Client: The target is acyl carrier protein from Cytophagales.

Its sequence is: MTASQINNRLQGILTNIGISLTALTDQANFARDLGLDSLDVTDLLIQVEASFGIRIPDEDWGKLQTVGQVKDYIANETIFDSGQSA

The starting nanobody is: QVQLQESGGGLVQPGGSLRLSCAASGFYSDDSIWSWVRQAPGEGREWVSSIDESDGSTFYAKSVKGRFTIARDNVKNTLYLLMDSLKSDDTAVYYCAKFIFIGPYLTRSWGQGTQVTVSS

Predicted structure:
């Protein structure tokens, strides 16, 4: 999965939740900057799992607080899986 | 707008098999992914499996890998989840979801869910 595809899909998920494209910086914090509560973040991460075909273990959910951290997690999971599958 | 309807759930004994279906109506896009997500009683939702339409890739959660198979029939516009070697832990409502991406925008659909109960 390419970096461009990851970015486009994640932007689609976040705008579908109601976050404007201009608010989607890598440093944007879901709770502090984007106003998401813990249920919103849980729902977001499930949509990420479903949209990228990855699993995010419960112990990792608390570490994913910014848009950039989620992007990095997806890239590591999809790039790593592609390397192992090839 | 895409509408999704699941079917094929039911009561089955441990070790049994079921095939879930998810029929879609509406338009098709190459940049989309179909997913199964389940929710057990008293628990949050858990991703199960996906098939990415952009390249045909399939993905499985570790808890179901080797036991479940996701498949798509493009002619019928239907998604399947073939579940083998079912365990009591697989008891849940199973939701089908389709995520259609157009640039930075998403059209997302969820079905109403189908109950799977694994009990001896």
């Amino acid at each position: 999965m390419t970096a461009s595809q990851i970015n486009n899909r994640l932007q689609g998920i976040l705008t579908n939740i109601g976050i404007s494209l201009t608010a989607l910086t890598d440093q944007a914090n879901f709770a502090r900057d984007l106003g998401l509560d813990s249920l919103d973040v849980t729902d977001l991460l499930i949509q990420v799992e479903a949209s990228f075909g990855i699993r995010i273990p419960d112990e990792d959910w608390g570490k994913l607080q910014t848009v950039g951290q989620v992007k990095d997690y997806i890239a590591n999971e999809t790039i790593f899986d592609s390397g192992q599958s090839a | 707008q895409v509408q999704l309807q699941e079917s094929g759930g039911g009561l089955v004994q441990p070790g049994g098999s079921l095939r879930l279906s998810c029929a879609a109506s509406g338009f098709y896009s190459d940049d989309s992914i179909w997913s199964w997500v389940r929710q057990a009683p008293g628990e949050g939702r858990e991703w199960v499996s996906s098939i990415d339409e952009s390249d045909g890739s399939t993905f499985y959660a570790k808890s179901v890998k080797g036991r479940f198979t996701i498949a798509r029939d493009n002619v019928k516009n239907t998604l399947y989840l073939l579940m083998d070697s079912l365990k009591s832990d697989d008891t849940a409502v199973y939701y089908c979801a389709k995520f259609i991406f157009i640039g930075p925008y998403l059209t997302r659909s969820w079905g109403q869910g189908t109950q799977v109960t694994v009990s001896s």

Consultant: The structures and binding effects discussed here are all computed predictions, not measurements.

Client: Numbering each chain sequentially, what happens on changing the binder's phenylalanine 101 to glutamate and proline 104 to leucine, both in CDR3?

Consultant: Predicted binding is weaker. In the starting design, Phe101 lies against the target's Arg9 and Ile13, while Pro104 touches target Leu21 and hydrogen bonds through its backbone to target Thr15. The variant cannot be placed reliably, so its contacts are unknown and neither change can be singled out.

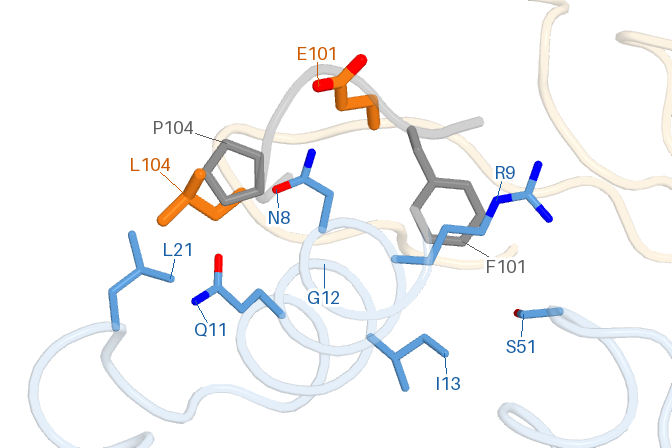
Phenylalanine 101 to glutamate and proline 104 to leucine are overlaid on the earlier pose, with old side chains gray, new ones orange and target residues, including Arg9, Ile13 and Leu21, blue. The close-ups each come from a single predicted structure, whose polar contacts are dashed; a bond that most other predictions lack is treated as absent in the text.

Client: What about aspartate 31 to glutamine in CDR1, with proline 104 to threonine?

Consultant: Predicted affinity falls. Binder Asp31 forms a salt bridge with target Arg9, which neutral glutamine cannot reproduce, and threonine lacks the ring that restrains proline's backbone. Either could matter, but the variant's position on the target is uncertain.

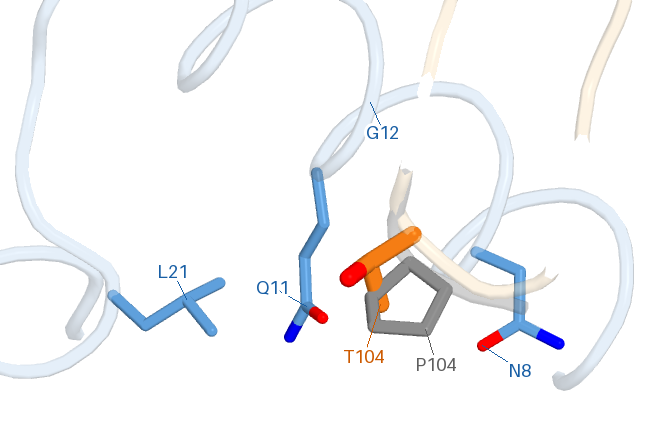
Proline 104 to threonine is shown near target Gln11, Gly12 and Leu21.

Client: And phenylalanine 59 to leucine, in CDR2?

Consultant: This variant is a poorer predicted binder. Phe59 rests on Gly53 in a target loop. Glycine leaves its backbone exposed, and a flat ring plausibly covers that surface better than branched leucine, though there is no dependable structure to confirm it.

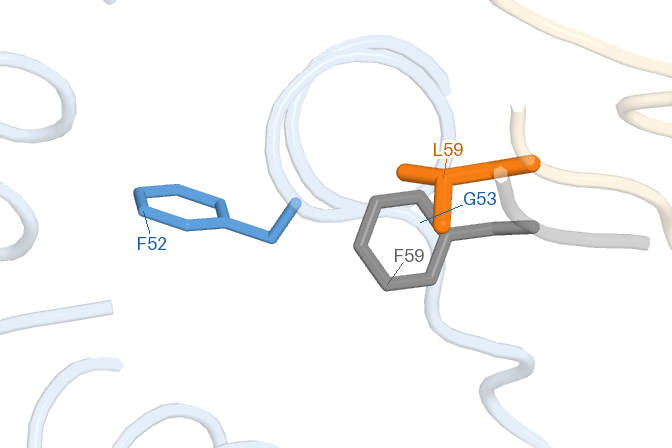
Phenylalanine 59 to leucine appears beside target Phe52 and Gly53.

Client: How does isoleucine 33 to histidine in CDR1 fare with serine 50 to leucine in CDR2?

Consultant: The modelled interaction gets weaker. Binder Ile33 touches target Ser51, and binder Ser50 hydrogen bonds to the backbone of target Ala50. The new arrangement is unresolved, but leucine has no hydroxyl for that bond, and both replacements may crowd the end of this target helix.

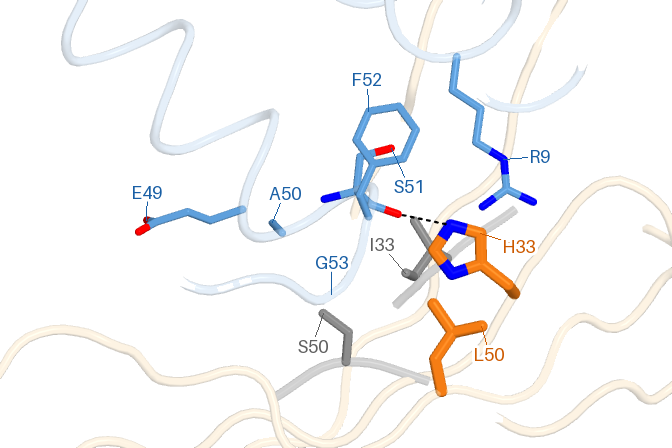
Isoleucine 33 to histidine and serine 50 to leucine are drawn with target Ala50, Ser51 and Gly53.

Client: What does phenylalanine 99 to leucine do in CDR3?

Consultant: Predicted affinity decreases. Phe99 lies across the target's Gln47 and Ala50, about a helical turn apart. Leucine is also hydrophobic but may be too small to span them, and the variant has no clear binding position.

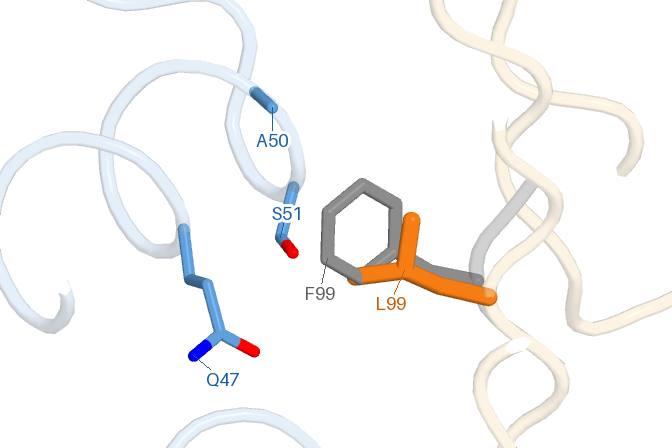
Phenylalanine 99 to leucine is shown with target Gln47, Ala50 and Ser51.

Client: And phenylalanine 101 to valine?

Consultant: Predicted binding is weaker, so the start remains the best design so far. No trustworthy complex emerges, but valine probably lacks the reach to meet target Arg9 and Ile13 as the ring does.

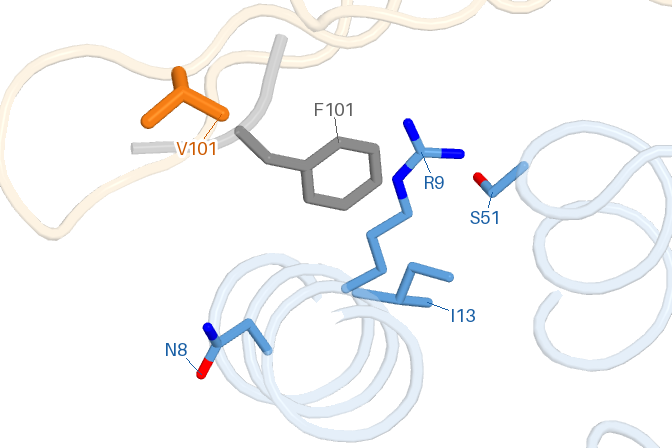
Phenylalanine 101 to valine is overlaid on the earlier pose near target Arg9, Ile13 and Ser51.

Client: Suppose isoleucine 33 to histidine comes with phenylalanine 59 to asparagine?

Consultant: That makes a poorer predicted binder. The nonpolar side chains against target Ser51 and Gly53 both become polar, and the variant's placement is unclear. Histidine 33 appears only alongside other changes, so its own effect remains unknown.

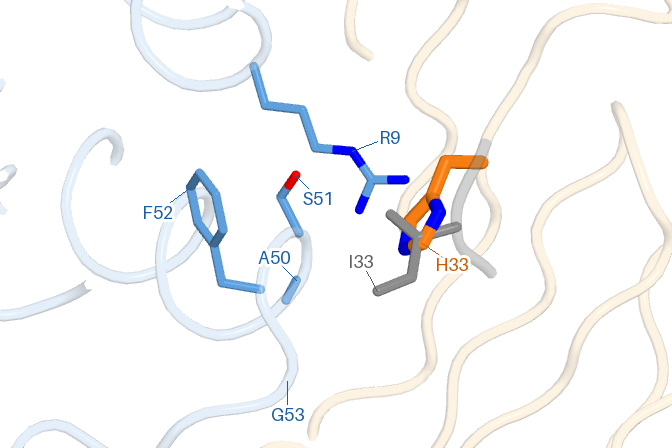
Isoleucine 33 to histidine appears near target Arg9, Ala50 and Ser51.

Client: What about isoleucine 33 to valine?

Consultant: Predicted affinity rises sharply, making this the best design so far, and Val33 is carried forward. Valine touches target Ser51 just as isoleucine does, while the binder's framework Val37 gains contact with target Ile46. Valine keeps the branched, nonpolar shape with one carbon fewer, which may let the nanobody settle more closely against the helix. The contacts alone hardly explain so large a gain.

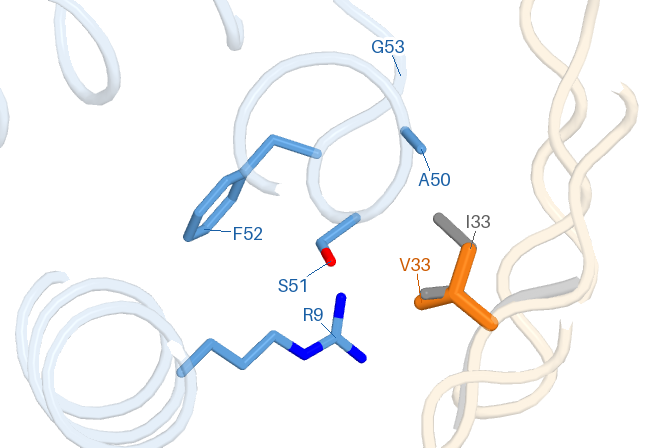
Isoleucine 33 to valine is shown near target Arg9, Ala50 and Ser51.

Client: On that design, what follows from tyrosine 105 to histidine in CDR3?

Consultant: The modelled interaction gets weaker. Tyr105 only grazes target Gly12, Thr15 and Leu21, and histidine brushes Gly12 alone. Elsewhere, a salt bridge that binder Arg108 makes with target Asp43 in the best design so far disappears. Tyrosine may therefore help position the loop despite its light contact.

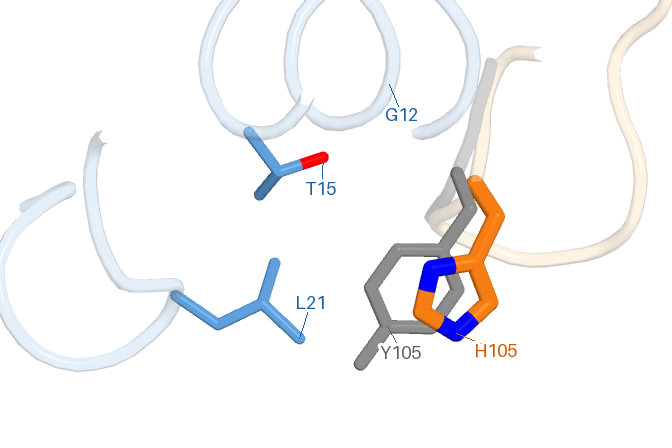
Tyrosine 105 to histidine is drawn with target Gly12, Thr15 and Leu21.

Client: How about phenylalanine 99 to threonine?

Consultant: Predicted affinity falls steeply, and the variant cannot be placed with confidence. Small, polar threonine is unlikely to cover target Gln47 and Ala50. Together with the leucine result, this suggests that the spot needs a broad side chain.

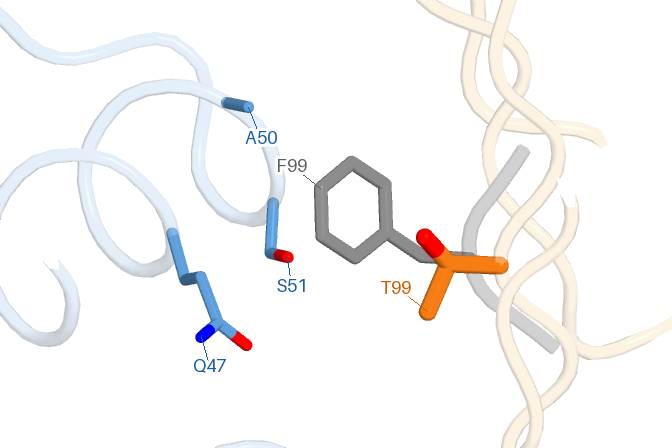
Phenylalanine 99 to threonine appears beside target Gln47, Ala50 and Ser51.

Client: And tyrosine 105 to leucine with leucine 106 to alanine, its CDR3 neighbour?

Consultant: Predicted binding is weaker. Leu106 nestles against target Gly12, Ile13 and Asn16. Alanine keeps the Gly12 contact and a backbone hydrogen bond to Asn16 but loses the other packing, while Leu105 skims Gly12 and Thr15 without reaching target Leu21. Binder Phe101 also loses target Ile13 and Ser51. New contacts from binder Ser54 to target Arg9 and binder Phe99 to target Ser51 apparently do not compensate.

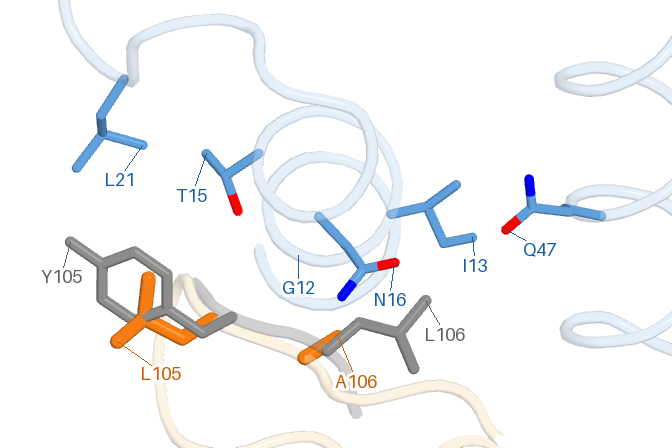
Tyrosine 105 to leucine and leucine 106 to alanine are shown with target Gly12, Ile13, Thr15 and Asn16.

Client: What comes of serine 50 to glutamate with proline 104 to leucine?

Consultant: It is a much poorer predicted binder, with no settled position. Glutamate would put a negative charge where serine bonds to the backbone of target Ala50. Replacing proline might loosen a turn whose backbone bonds to target Gly12 and Thr15 in the best design so far. The two effects cannot be separated.

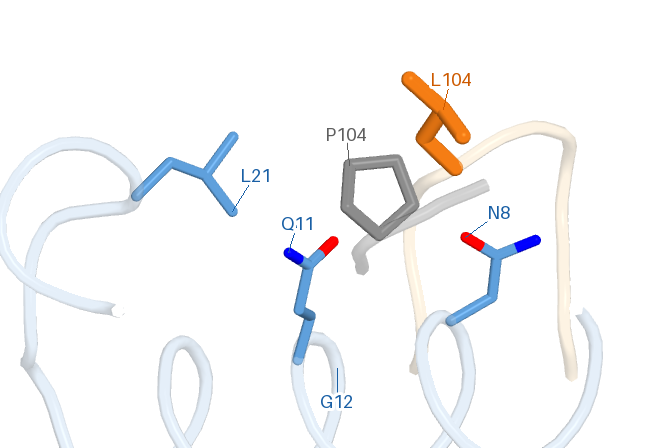
Proline 104 to leucine is overlaid on the earlier pose near target Gln11, Gly12 and Leu21.

Client: What about phenylalanine 101 to tryptophan with leucine 106 to glycine?

Consultant: Predicted affinity decreases greatly. Both original side chains meet target Ile13. Tryptophan may be too bulky there, while glycine removes a side chain and makes the loop more flexible. Without a reliable structure, these remain inferences.

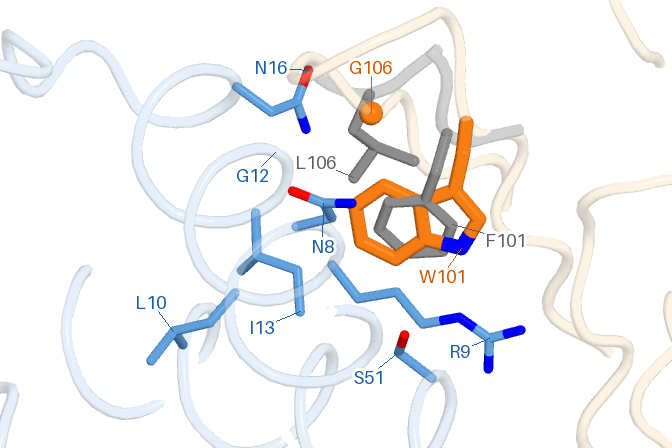
Phenylalanine 101 to tryptophan and leucine 106 to glycine appear with target Arg9, Gly12, Ile13 and Asn16.

Client: And serine 50 to tyrosine with leucine 106 to asparagine?

Consultant: The modelled interaction gets much weaker, and its geometry is uncertain. Tyrosine may not fit where serine approaches target Ala50. Asparagine is close to leucine in size but would bring a polar amide beside the target's hydrophobic Ile13. Either change could be responsible.

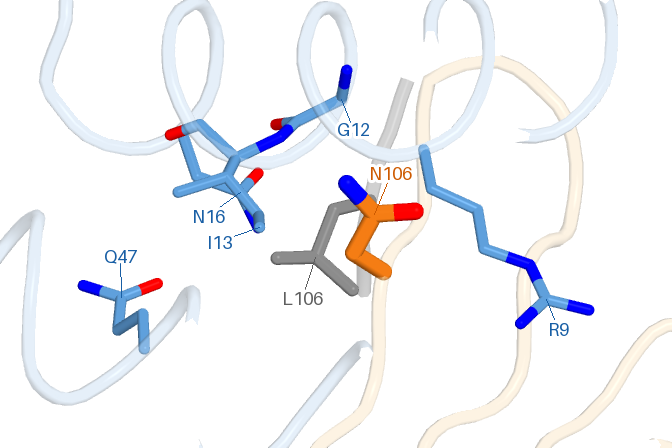
Leucine 106 to asparagine is drawn near target Gly12, Ile13 and Asn16.

Client: How does tyrosine 28 to threonine in CDR1 fare with arginine 108 to leucine in CDR3?

Consultant: Predicted affinity increases, and both changes join Val33 in the best design so far. Position 28 has no consistent target contact before or after. Leu108 still lies against target Gln47 but gives up arginine's hydrogen bond to it and the salt bridge with target Asp43. Binder Phe99 gains target Ser51, while binder Val37 and Trp47 lose target Ile46 and Arg55, respectively.

The contacts do not clearly explain the gain. Exposed polar pairs compete with water, so losing them may cost little, but neither change can take the credit alone.

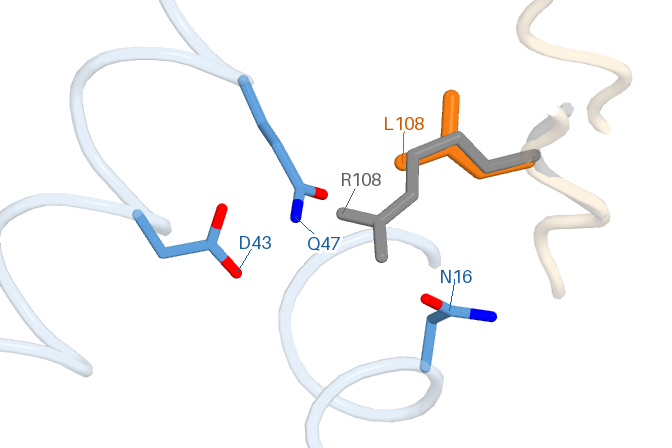
Arginine 108 to leucine is shown with target Asn16, Asp43 and Gln47.

Client: From there, what does leucine 106 to isoleucine do?

Consultant: Predicted affinity falls. Isoleucine still touches target Gly12, Ile13 and Asn16, but the backbone hydrogen bond to Asn16 goes. Binder Phe101 loses target Ile13 and Ser51, and binder Ser54 loses its bond to target Gln5, although binder Trp47 regains target Arg55. Branching closer to the backbone may shift the loop.

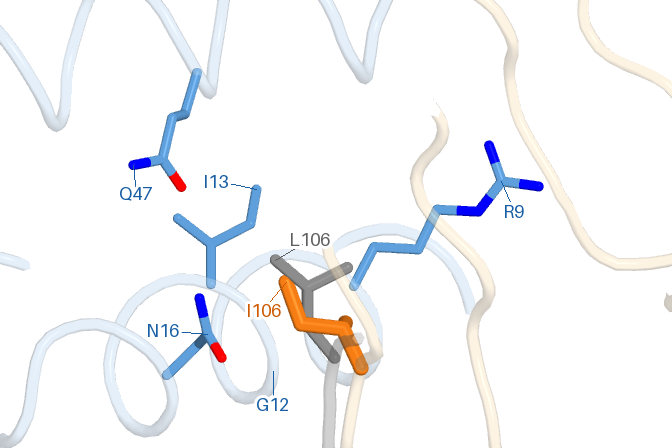
Leucine 106 to isoleucine appears beside target Gly12, Ile13 and Asn16.

Client: And phenylalanine 101 to leucine?

Consultant: Predicted binding is far weaker, with no dependable placement. Phe101 spans target Arg9 and Ile13 on one helix and Ser51 on another. As with valine, hydrophobicity alone seems insufficient to replace the ring.

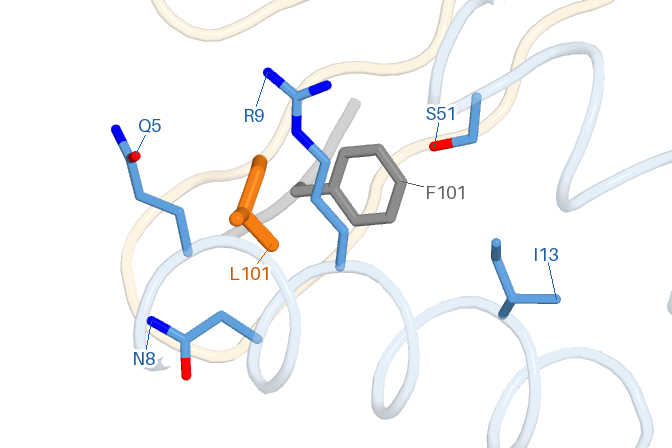
Phenylalanine 101 to leucine is drawn with target Arg9, Ile13 and Ser51.

Client: What about aspartate 31 to asparagine in CDR1 with aspartate 52 to asparagine in CDR2?

Consultant: This is a far poorer predicted binder. Both aspartates form salt bridges with target Arg9. Asparagine preserves their approximate shape but removes the charge, which suggests that charge matters here. The new contacts are unknown, as is each position's share of the loss.

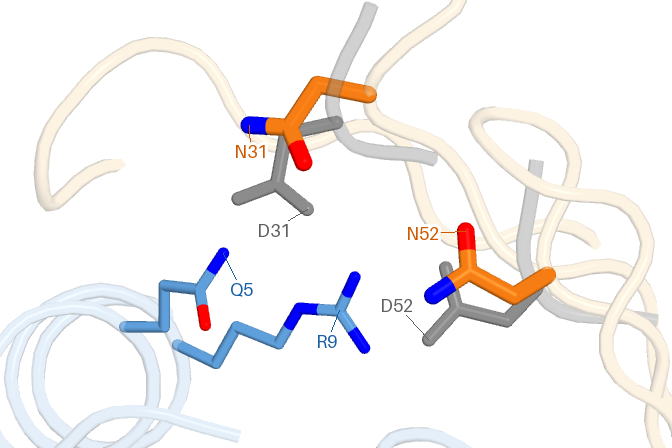
Aspartate 31 to asparagine and aspartate 52 to asparagine are shown with target Gln5 and Arg9.

Client: Which design is best overall?

Consultant: It combines tyrosine 28 to threonine, isoleucine 33 to valine and arginine 108 to leucine, and its predicted binding is much stronger than the start's.

Its sequence is: QVQLQESGGGLVQPGGSLRLSCAASGFTSDDSVWSWVRQAPGEGREWVSSIDESDGSTFYAKSVKGRFTIARDNVKNTLYLLMDSLKSDDTAVYYCAKFIFIGPYLTLSWGQGTQVTVSS

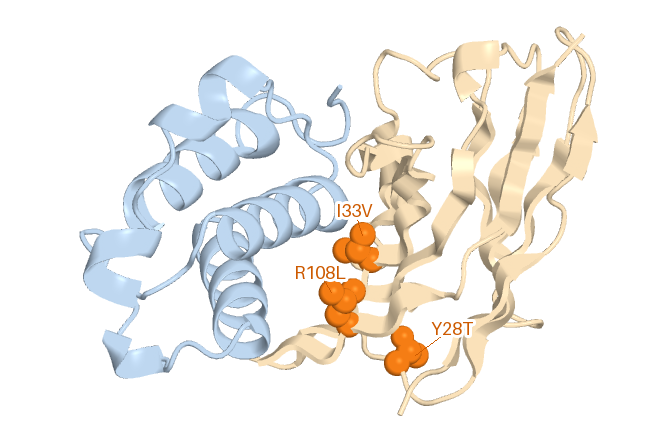
The whole final complex shows the target in pale blue and the binder in pale orange, with side chains that differ from the start as orange spheres.

Client: What does this target want from a binder?

Consultant: The predictions favor negative charge at binder positions 31 and 52, around target Arg9, and phenylalanine at 59, 99 and 101, covering target Gly53, the Gln47 to Ser51 stretch and the Arg9 and Ile13 patch. Compact valine at 33, against target Ser51, gives the clearest single gain. Leucine at 106 suits the target's Gly12 to Asn16 stretch, with tyrosine preferred beside it at 105.

Paired changes lend less direct support to the binder's small, hydrogen-bonding Ser50, rigid Pro104, and Thr28 with Leu108. The framework also takes part in the final model, though no variant probes these residues: Trp47 lies against target Glu49, Ala50, Gly53 and Ile54, and Arg45 forms a salt bridge with target Asp43.

The predictions argue against swapping the phenylalanines for smaller side chains, neutralizing both aspartates or altering the branching at 106. More tentatively, they disfavor bulky residues at 33 and 50, replacing Pro104, and small or polar residues at 106.